Mutations in an antibody Fv against a cupin domain-containing protein

The surface this antibody Fv covers is a patch of loops and neighbouring strands on a cupin domain-containing protein from Gammaproteobacteria, with a mix of acidic, basic and nonpolar side chains. All structures and binding outcomes described here are computational estimates, and none has been measured.

Target sequence: MCSPPSRDLPAATSPHRETLLRSGCAWNGSLYLGYPLGQPQLTVQRLSLAAHERLDWQVHPMPSALYVLKGELRLETRDGAQSTRVLEGEAAGCLMNIIHRLIAGAEPVEALLFHAGVEGMPVGLGERGEMPDA

Starting design: VH: EVQLVESGGGLVQPGGSLRLSCAASGFTSRLSIMNWVRQAPGKGLEWVGQIIVILTVVTTHYAESVKGRFTISRDDSKNSLYLQMNSLKTEDTAVYYCAREPATSMEIDYWGQGTTVTVSS VL: DIVMTQTPLSLSVTPGQPASISCKSSQSLANSDGYLYVNWVLQKPGQSPQRLIYETSNRASGVPDRFSGSGSGTDFTLKISRVEAEDVGVYYCMQLRGGITFGQGTKLEIK

This is the structural model for those sequences.
Amino acid sequence: MCSPPSRDLPAATSPHRETLLRSGCAWNGSLYLGYPLGQPQLTVQRLSLAAHERLDWQVHPMPSALYVLKGELRLETRDGAQSTRVLEGEAAGCLMNIIHRLIAGAEPVEALLFHAGVEGMPVGLGERGEMPDA
Amino acid sequence: EVQLVESGGGLVQPGGSLRLSCAASGFTSRLSIMNWVRQAPGKGLEWVGQIIVILTVVTTHYAESVKGRFTISRDDSKNSLYLQMNSLKTEDTAVYYCAREPATSMEIDYWGQGTTVTVSS
Amino acid sequence: DIVMTQTPLSLSVTPGQPASISCKSSQSLANSDGYLYVNWVLQKPGQSPQRLIYETSNRASGVPDRFSGSGSGTDFTLKISRVEAEDVGVYYCMQLRGGITFGQGTKLEIK
Repeated sequence: MCSPPSRDLPAATSPHRETLLRSGCAWNGSLYLGYPLGQPQLTVQRLSLAAHERLDWQVHPMPSALYVLKGELRLETRDGAQSTRVLEGEAAGCLMNIIHRLIAGAEPVEALLFHAGVEGMPVGLGERGEMPDA
Repeated sequence: EVQLVESGGGLVQPGGSLRLSCAASGFTSRLSIMNWVRQAPGKGLEWVGQIIVILTVVTTHYAESVKGRFTISRDDSKNSLYLQMNSLKTEDTAVYYCAREPATSMEIDYWGQGTTVTVSS
Repeated sequence: DIVMTQTPLSLSVTPGQPASISCKSSQSLANSDGYLYVNWVLQKPGQSPQRLIYETSNRASGVPDRFSGSGSGTDFTLKISRVEAEDVGVYYCMQLRGGITFGQGTKLEIK
């Protein structure tokens, strides 16, 4: 016989999973052509930007994803032809092998970045601010 | 210092082929963007195409006037850029420059001295 | 393709006098930040092209301050406050937003 829940017992909580991103494409519709070959090395970064702060142009040579914890992030390709906004609580597939920039909106941004890379491969490349193998 | 030196120009008949080279020195890059630009006699500058190298991944883009006839490639061991020109036409007669485009700014910051291609019967 | 249209195509200037070259794009060259990506390039007689101005208004290293660039939307201008004999050559505007396209060139000569 099923007993009714107690008033002092919170509603039954079960494991809760919400898919924020499932995609074979970056936010601009470009296909990921595969994971890089080699010994896997996952990288998760916390990105903190002041309001209106812009990162230097960069490229990720591997499939990557981001999730915005706070604020709003604008993503754009180098030629300015494609751009998108990623709002607080949203995830997006990052560009792979396409030069791009991240720009904070009117409020400070906190975000998580995930890179599905391999040992010896930098997660970001640019002429400035590149951190090889660090 | 950055240097770009083109070579391989010459006289060729219409329908012929020619391969130009651009030897690069004074910079190393795991992310590089290189361009070919040409200038017909007495005319202005015309973009031919570009090669983008990201580690081992290579992407090329071409002007419509040369698409399907020209191919840009590179040889990392020689730090060299190539322009393979096939099915040449008289309107391809020009001085050909290789030019560096930095990833972090929207410009061409270095130009080679040029090599002359003449397409004539 | 983005078309870049220069005026004038030829300019003859007395030394010490100002010069102004106009460049018009067929499409806006602003990115999402409002930045405009127009460059100016000089080709002196018998030489390779060399950079002058990048991103509309920034002088390249080594370029004298008598050169200045400006613009908005689709209209861009290169100014030389006082032309000197060494300034002779052909000036090109160019864009890198969608492929690379050049203006027709403006030939600057000394009177």

Binder residues are marked VH or VL, and numbering runs sequentially along each chain rather than by an antibody scheme. Each step is made on the best design so far and compared with it.

What does VH I54N, in CDR-H2, do to the starting design? Predicted binding is greatly reduced. The isoleucine rests against target V59 and N97, whereas the asparagine variant cannot be placed reliably on the target. Asparagine is similar in size but polar, so a likely explanation is that this spot needs a nonpolar surface against the target's valine. The isoleucine stays.

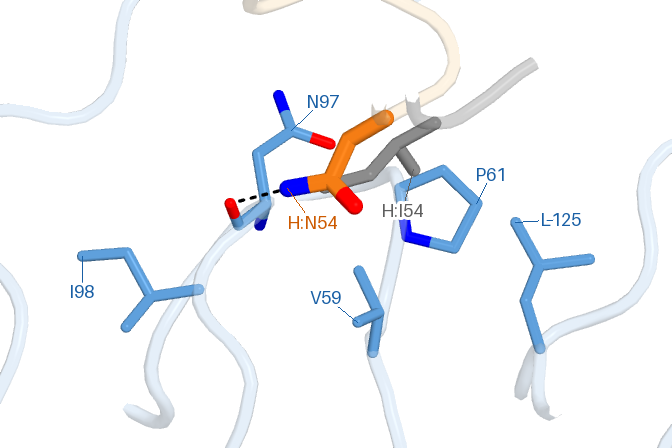
VH I54N is shown near target V59, P61 and N97, with the old side chain gray, the new one orange and the target's residues blue. Dashes in these pictures mark polar contacts in a single prediction; the text goes by what most predictions agree on, which may be fewer bonds.

How does VH R30V, in CDR-H1, fare? It is expected to hurt. The arginine lies against target P122 and forms a salt bridge with target E130. The variant's binding position is uncertain, but a short, uncharged valine cannot make that bridge, which plausibly accounts for the loss. The mutation is dropped.

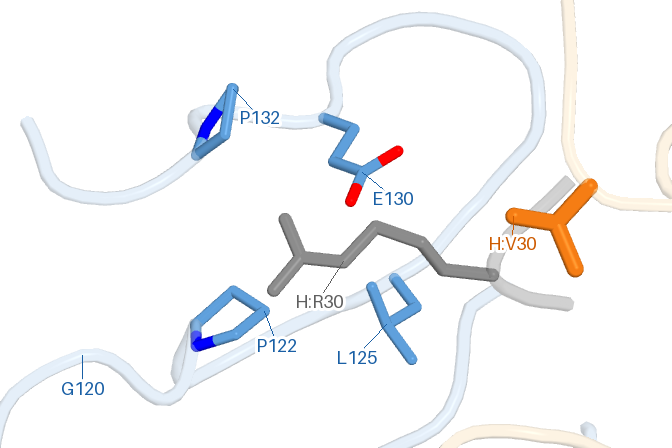
VH R30V is laid onto the earlier design's pose, near target P122, L125 and E130.

What follows from VL S32D, in CDR-L1? Predicted binding is essentially unchanged. The serine touches target R74 and hydrogen bonds to target E76. Aspartate instead forms a salt bridge with target R74 and a hydrogen bond to target S83, and contacts appear elsewhere, including a hydrogen bond from VL Y37 to target E76. The cost of taking a charge out of water near an acidic residue may offset these gains. Serine is retained.

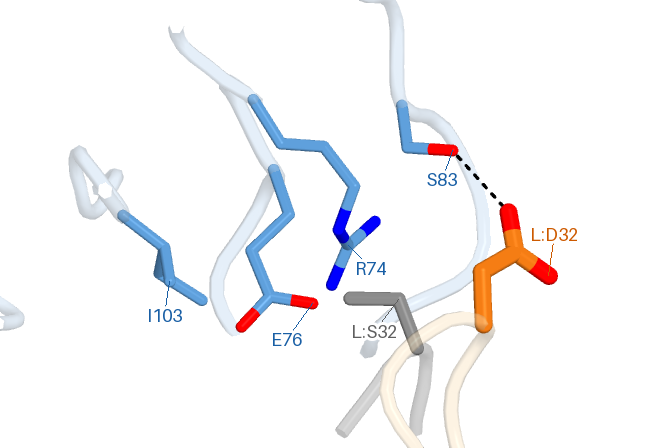
VL S32D is shown with target R74, E76, S83 and I103.

What happens with VL N31Y, one position earlier in the same loop? Predicted affinity rises. The asparagine only grazes target E76, while tyrosine lies against target W57, E76, R78, D79 and G80 and hydrogen bonds to the backbone of R78. The broad ring appears to fill space that the smaller side chain leaves open, outweighing some lost packing between VH E101 and target R78. This variant becomes the best design so far.

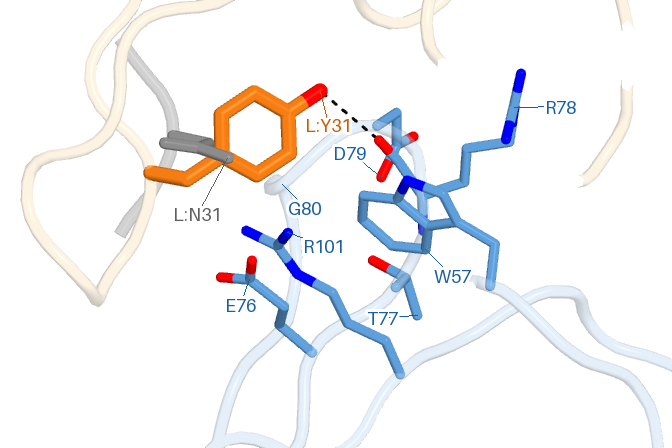
VL N31Y is shown with target W57, E76, R78, D79 and G80.

What is the effect of pairing VH T28A, in CDR-H1, with VH R100L, in CDR-H3? The modelled interaction gets weaker. VH R100 forms a salt bridge with target E127, and leucine merely brushes target R128. VH T28 has no lasting contact, and alanine only just reaches target G129. A new salt bridge from VH D109 to target R128 does not make up the difference. Losing the arginine's bridge is a plausible cause, though neither mutation is tested alone. Both are dropped.

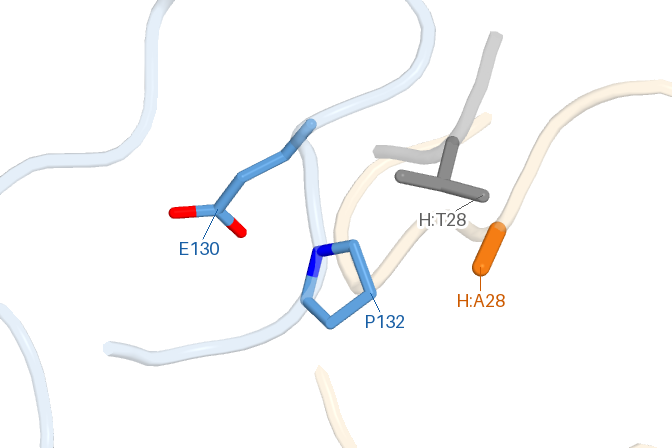
VH T28A is shown with target E130 and P132.

How do VH P102S and VH A103V, neighbours in CDR-H3, perform together? They are predicted to be beneficial. Both positions keep their backbone hydrogen bonds to target R78. Serine replaces the proline's packing against target E127 with a hydrogen bond, valine reaches target I99, and the backbones of VH V103 and T104 now bond to target E127. Some contacts go, including VH I33 against target I99 and the backbone bond from VH S105 to target R78. The loop seems to settle more favorably around the target's glutamate, and the pair is carried forward with the credit shared.

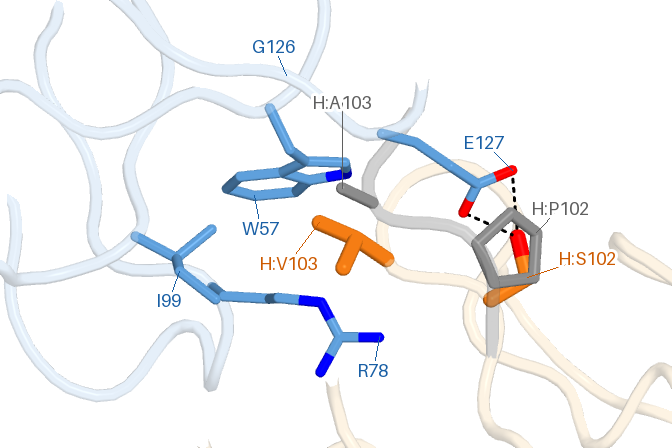
VH P102S and A103V are shown with target R78, I99 and E127.

What comes of combining VH T104K, in CDR-H3, with VL L96A, in CDR-L3? Predicted binding is improved. Lysine keeps the threonine's backbone hydrogen bond to target E127, lies along target D56 and E127, and forms a salt bridge with D56. VL L96 has no persistent contact, and alanine only skims target R78, while VL Y31 loses touch with target D79. A long, positive side chain suits this acidic spot, but a contribution from the alanine cannot be excluded. Both mutations join the best design so far.

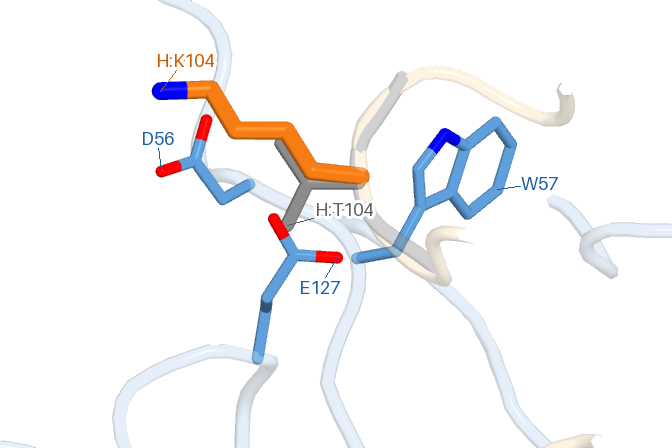
VH T104K is shown with target D56, W57 and E127.

How does the design respond to VH E101I, in CDR-H3? Predicted affinity falls sharply. The glutamate forms a salt bridge with target R78, and with isoleucine no dependable bound arrangement emerges. Several binder residues surround that arginine, so removing its partner may leave a partly buried charge uncompensated. The glutamate stays.

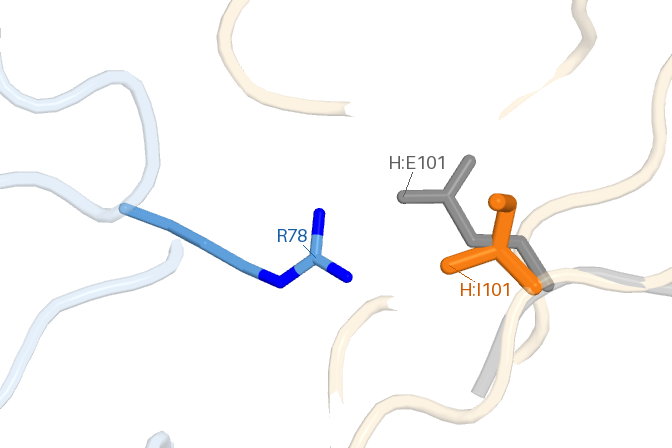
VH E101I is laid onto the earlier design's pose, beside target R78.

What does VH I52V, in CDR-H2, do? It is predicted to be neutral. The isoleucine makes only glancing contact with target I99, and valine, one carbon smaller, has no consistent contact. There is apparently little to lose by this trimming. The best design so far keeps isoleucine.

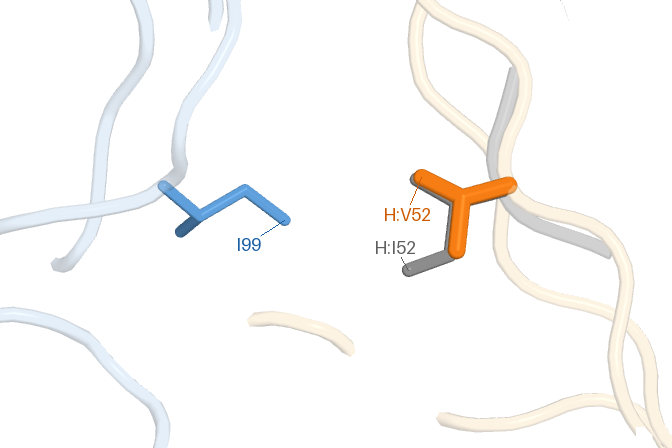
VH I52V is shown with target I99.

How does VL S32M, in CDR-L1, compare with the best design so far? The modelled interaction is about as strong as before. Methionine keeps the backbone hydrogen bond to target E76, gives up the serine's side-chain bond, and lies against target R74, E76 and S83. Together with the aspartate result, this suggests a tolerant position where different contacts trade about evenly. Serine remains.

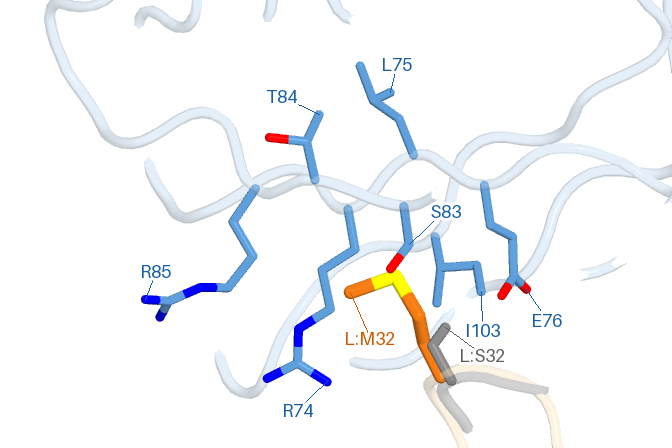
VL S32M is shown with target R74, E76 and S83.

What is the result of VH M106I, in CDR-H3? Predicted affinity holds roughly level. Methionine and isoleucine both sit against target W57 and R78, so either nonpolar shape seems adequate here. VH D109 also comes near the like charge of target E127, with no evident net cost. The mutation is not kept.

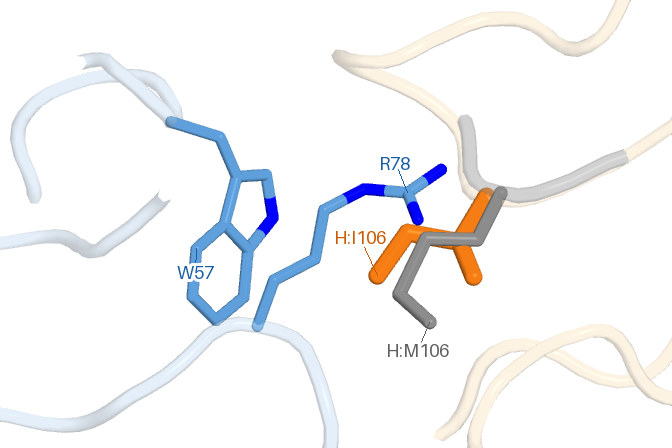
VH M106I is shown with target W57 and R78.

What happens when VH S102A is made in CDR-H3? Predicted binding stays about the same. Alanine loses the serine's hydrogen bond to target E127 but preserves the backbone bond to target R78, and VH V103 gains packing against target E127. The hydroxyl therefore looks dispensable, and the earlier gain may owe more to removing proline or adding valine. Serine is left in place.

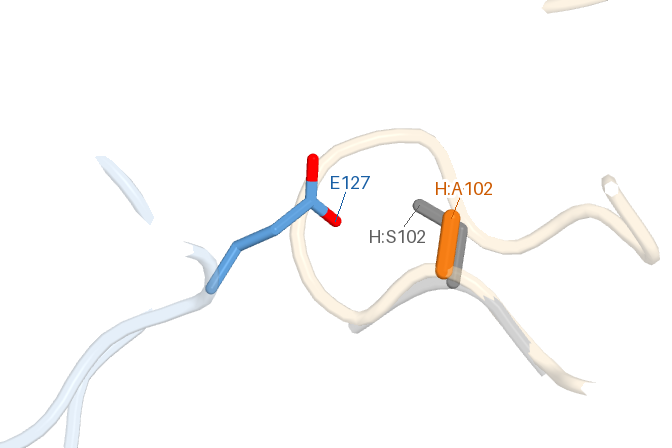
VH S102A is shown with target E127.

How do VL D33W and VL Y37K, both in CDR-L1, fare as a pair? They are predicted to be strongly deleterious. VL D33 forms salt bridges with target R54 and R101, whereas tryptophan only rests against target R74 and I103. VL Y37 hydrogen bonds to target W57 and R101 and leans on W57, whereas lysine loses these contacts and brings a positive charge near target R54. VL Y31 also loses its hold on target W57 and R78. A poorer charge match to this basic patch probably contributes, although the blame cannot be divided between the mutations. Neither is kept.

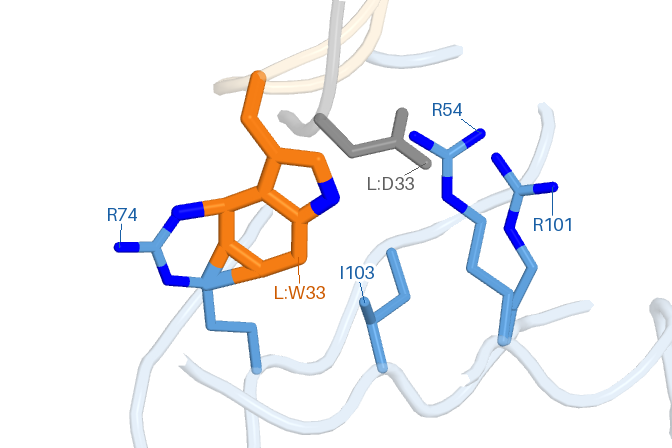
VL D33W is shown with target R54, R74, R101 and I103.

What do VL Y31V, in CDR-L1, and VL R97Y, in CDR-L3, do together? The modelled interaction gets much weaker. Valine keeps none of the tyrosine's contacts with target W57, E76, R78 and G80. VL R97 lies against target D79 and G80 and hydrogen bonds to their backbone, while its replacement touches only G80. Nearby, VL S32, D33 and Y37 lose contacts too. Valine, like the original asparagine, may be too small for VL position 31, but the loss of the arginine could matter as much. Both mutations are dropped.

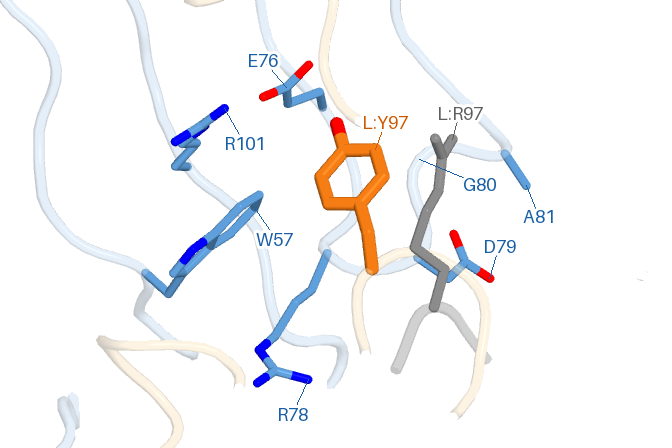
VL R97Y is shown with target R78, D79, G80 and A81.

The best design overall is the one from the seventh step, which carries VH P102S, A103V and T104K with VL N31Y and L96A. Its predicted binding is far better than that of the starting design, and its interface is modelled with confidence.

Final design: VH: EVQLVESGGGLVQPGGSLRLSCAASGFTSRLSIMNWVRQAPGKGLEWVGQIIVILTVVTTHYAESVKGRFTISRDDSKNSLYLQMNSLKTEDTAVYYCARESVKSMEIDYWGQGTTVTVSS VL: DIVMTQTPLSLSVTPGQPASISCKSSQSLAYSDGYLYVNWVLQKPGQSPQRLIYETSNRASGVPDRFSGSGSGTDFTLKISRVEAEDVGVYYCMQARGGITFGQGTKLEIK

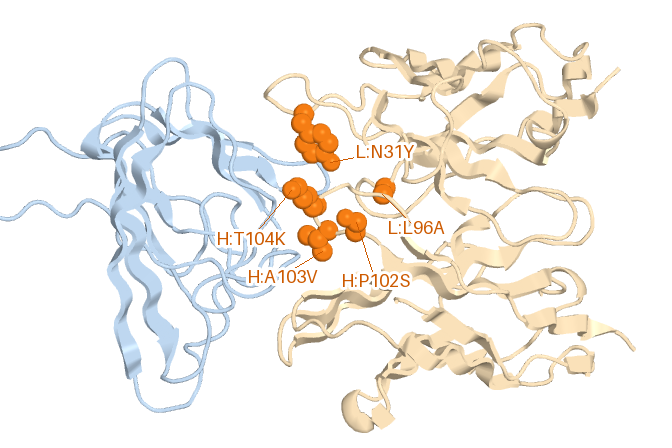
The whole final complex is shown with the target pale blue, the binder pale orange and the side chains that differ from the start as orange spheres.

The predictions favor a binder that surrounds target R78 and matches the charges around it. In CDR-H3, that means an acidic VH E101 for target R78 and backbone hydrogen bonds from VH positions 102 to 104 to target R78 and E127. A nonpolar VH V103 at target I99 and a basic VH K104 at target D56 are also favored, though each is supported only as part of a pair. Elsewhere, the models prefer a nonpolar VH I54 against target V59, a basic VH R30 beside target E130, and a large aromatic VL Y31 against target W57 and the stretch from E76 to G80.

Paired mutations also argue for keeping VL D33 and Y37 facing target R54, W57 and R101, VL R97 at the backbone of target D79 and G80, and VH R100 near target E127. VL position 32 and VH positions 52, 102 and 106 accept the single substitutions tried, with no predicted gain. The changes to avoid are those that remove the partner of a charged target residue, put a polar group at VH position 54, shrink VL Y31, or bring positive charge toward the target's arginines.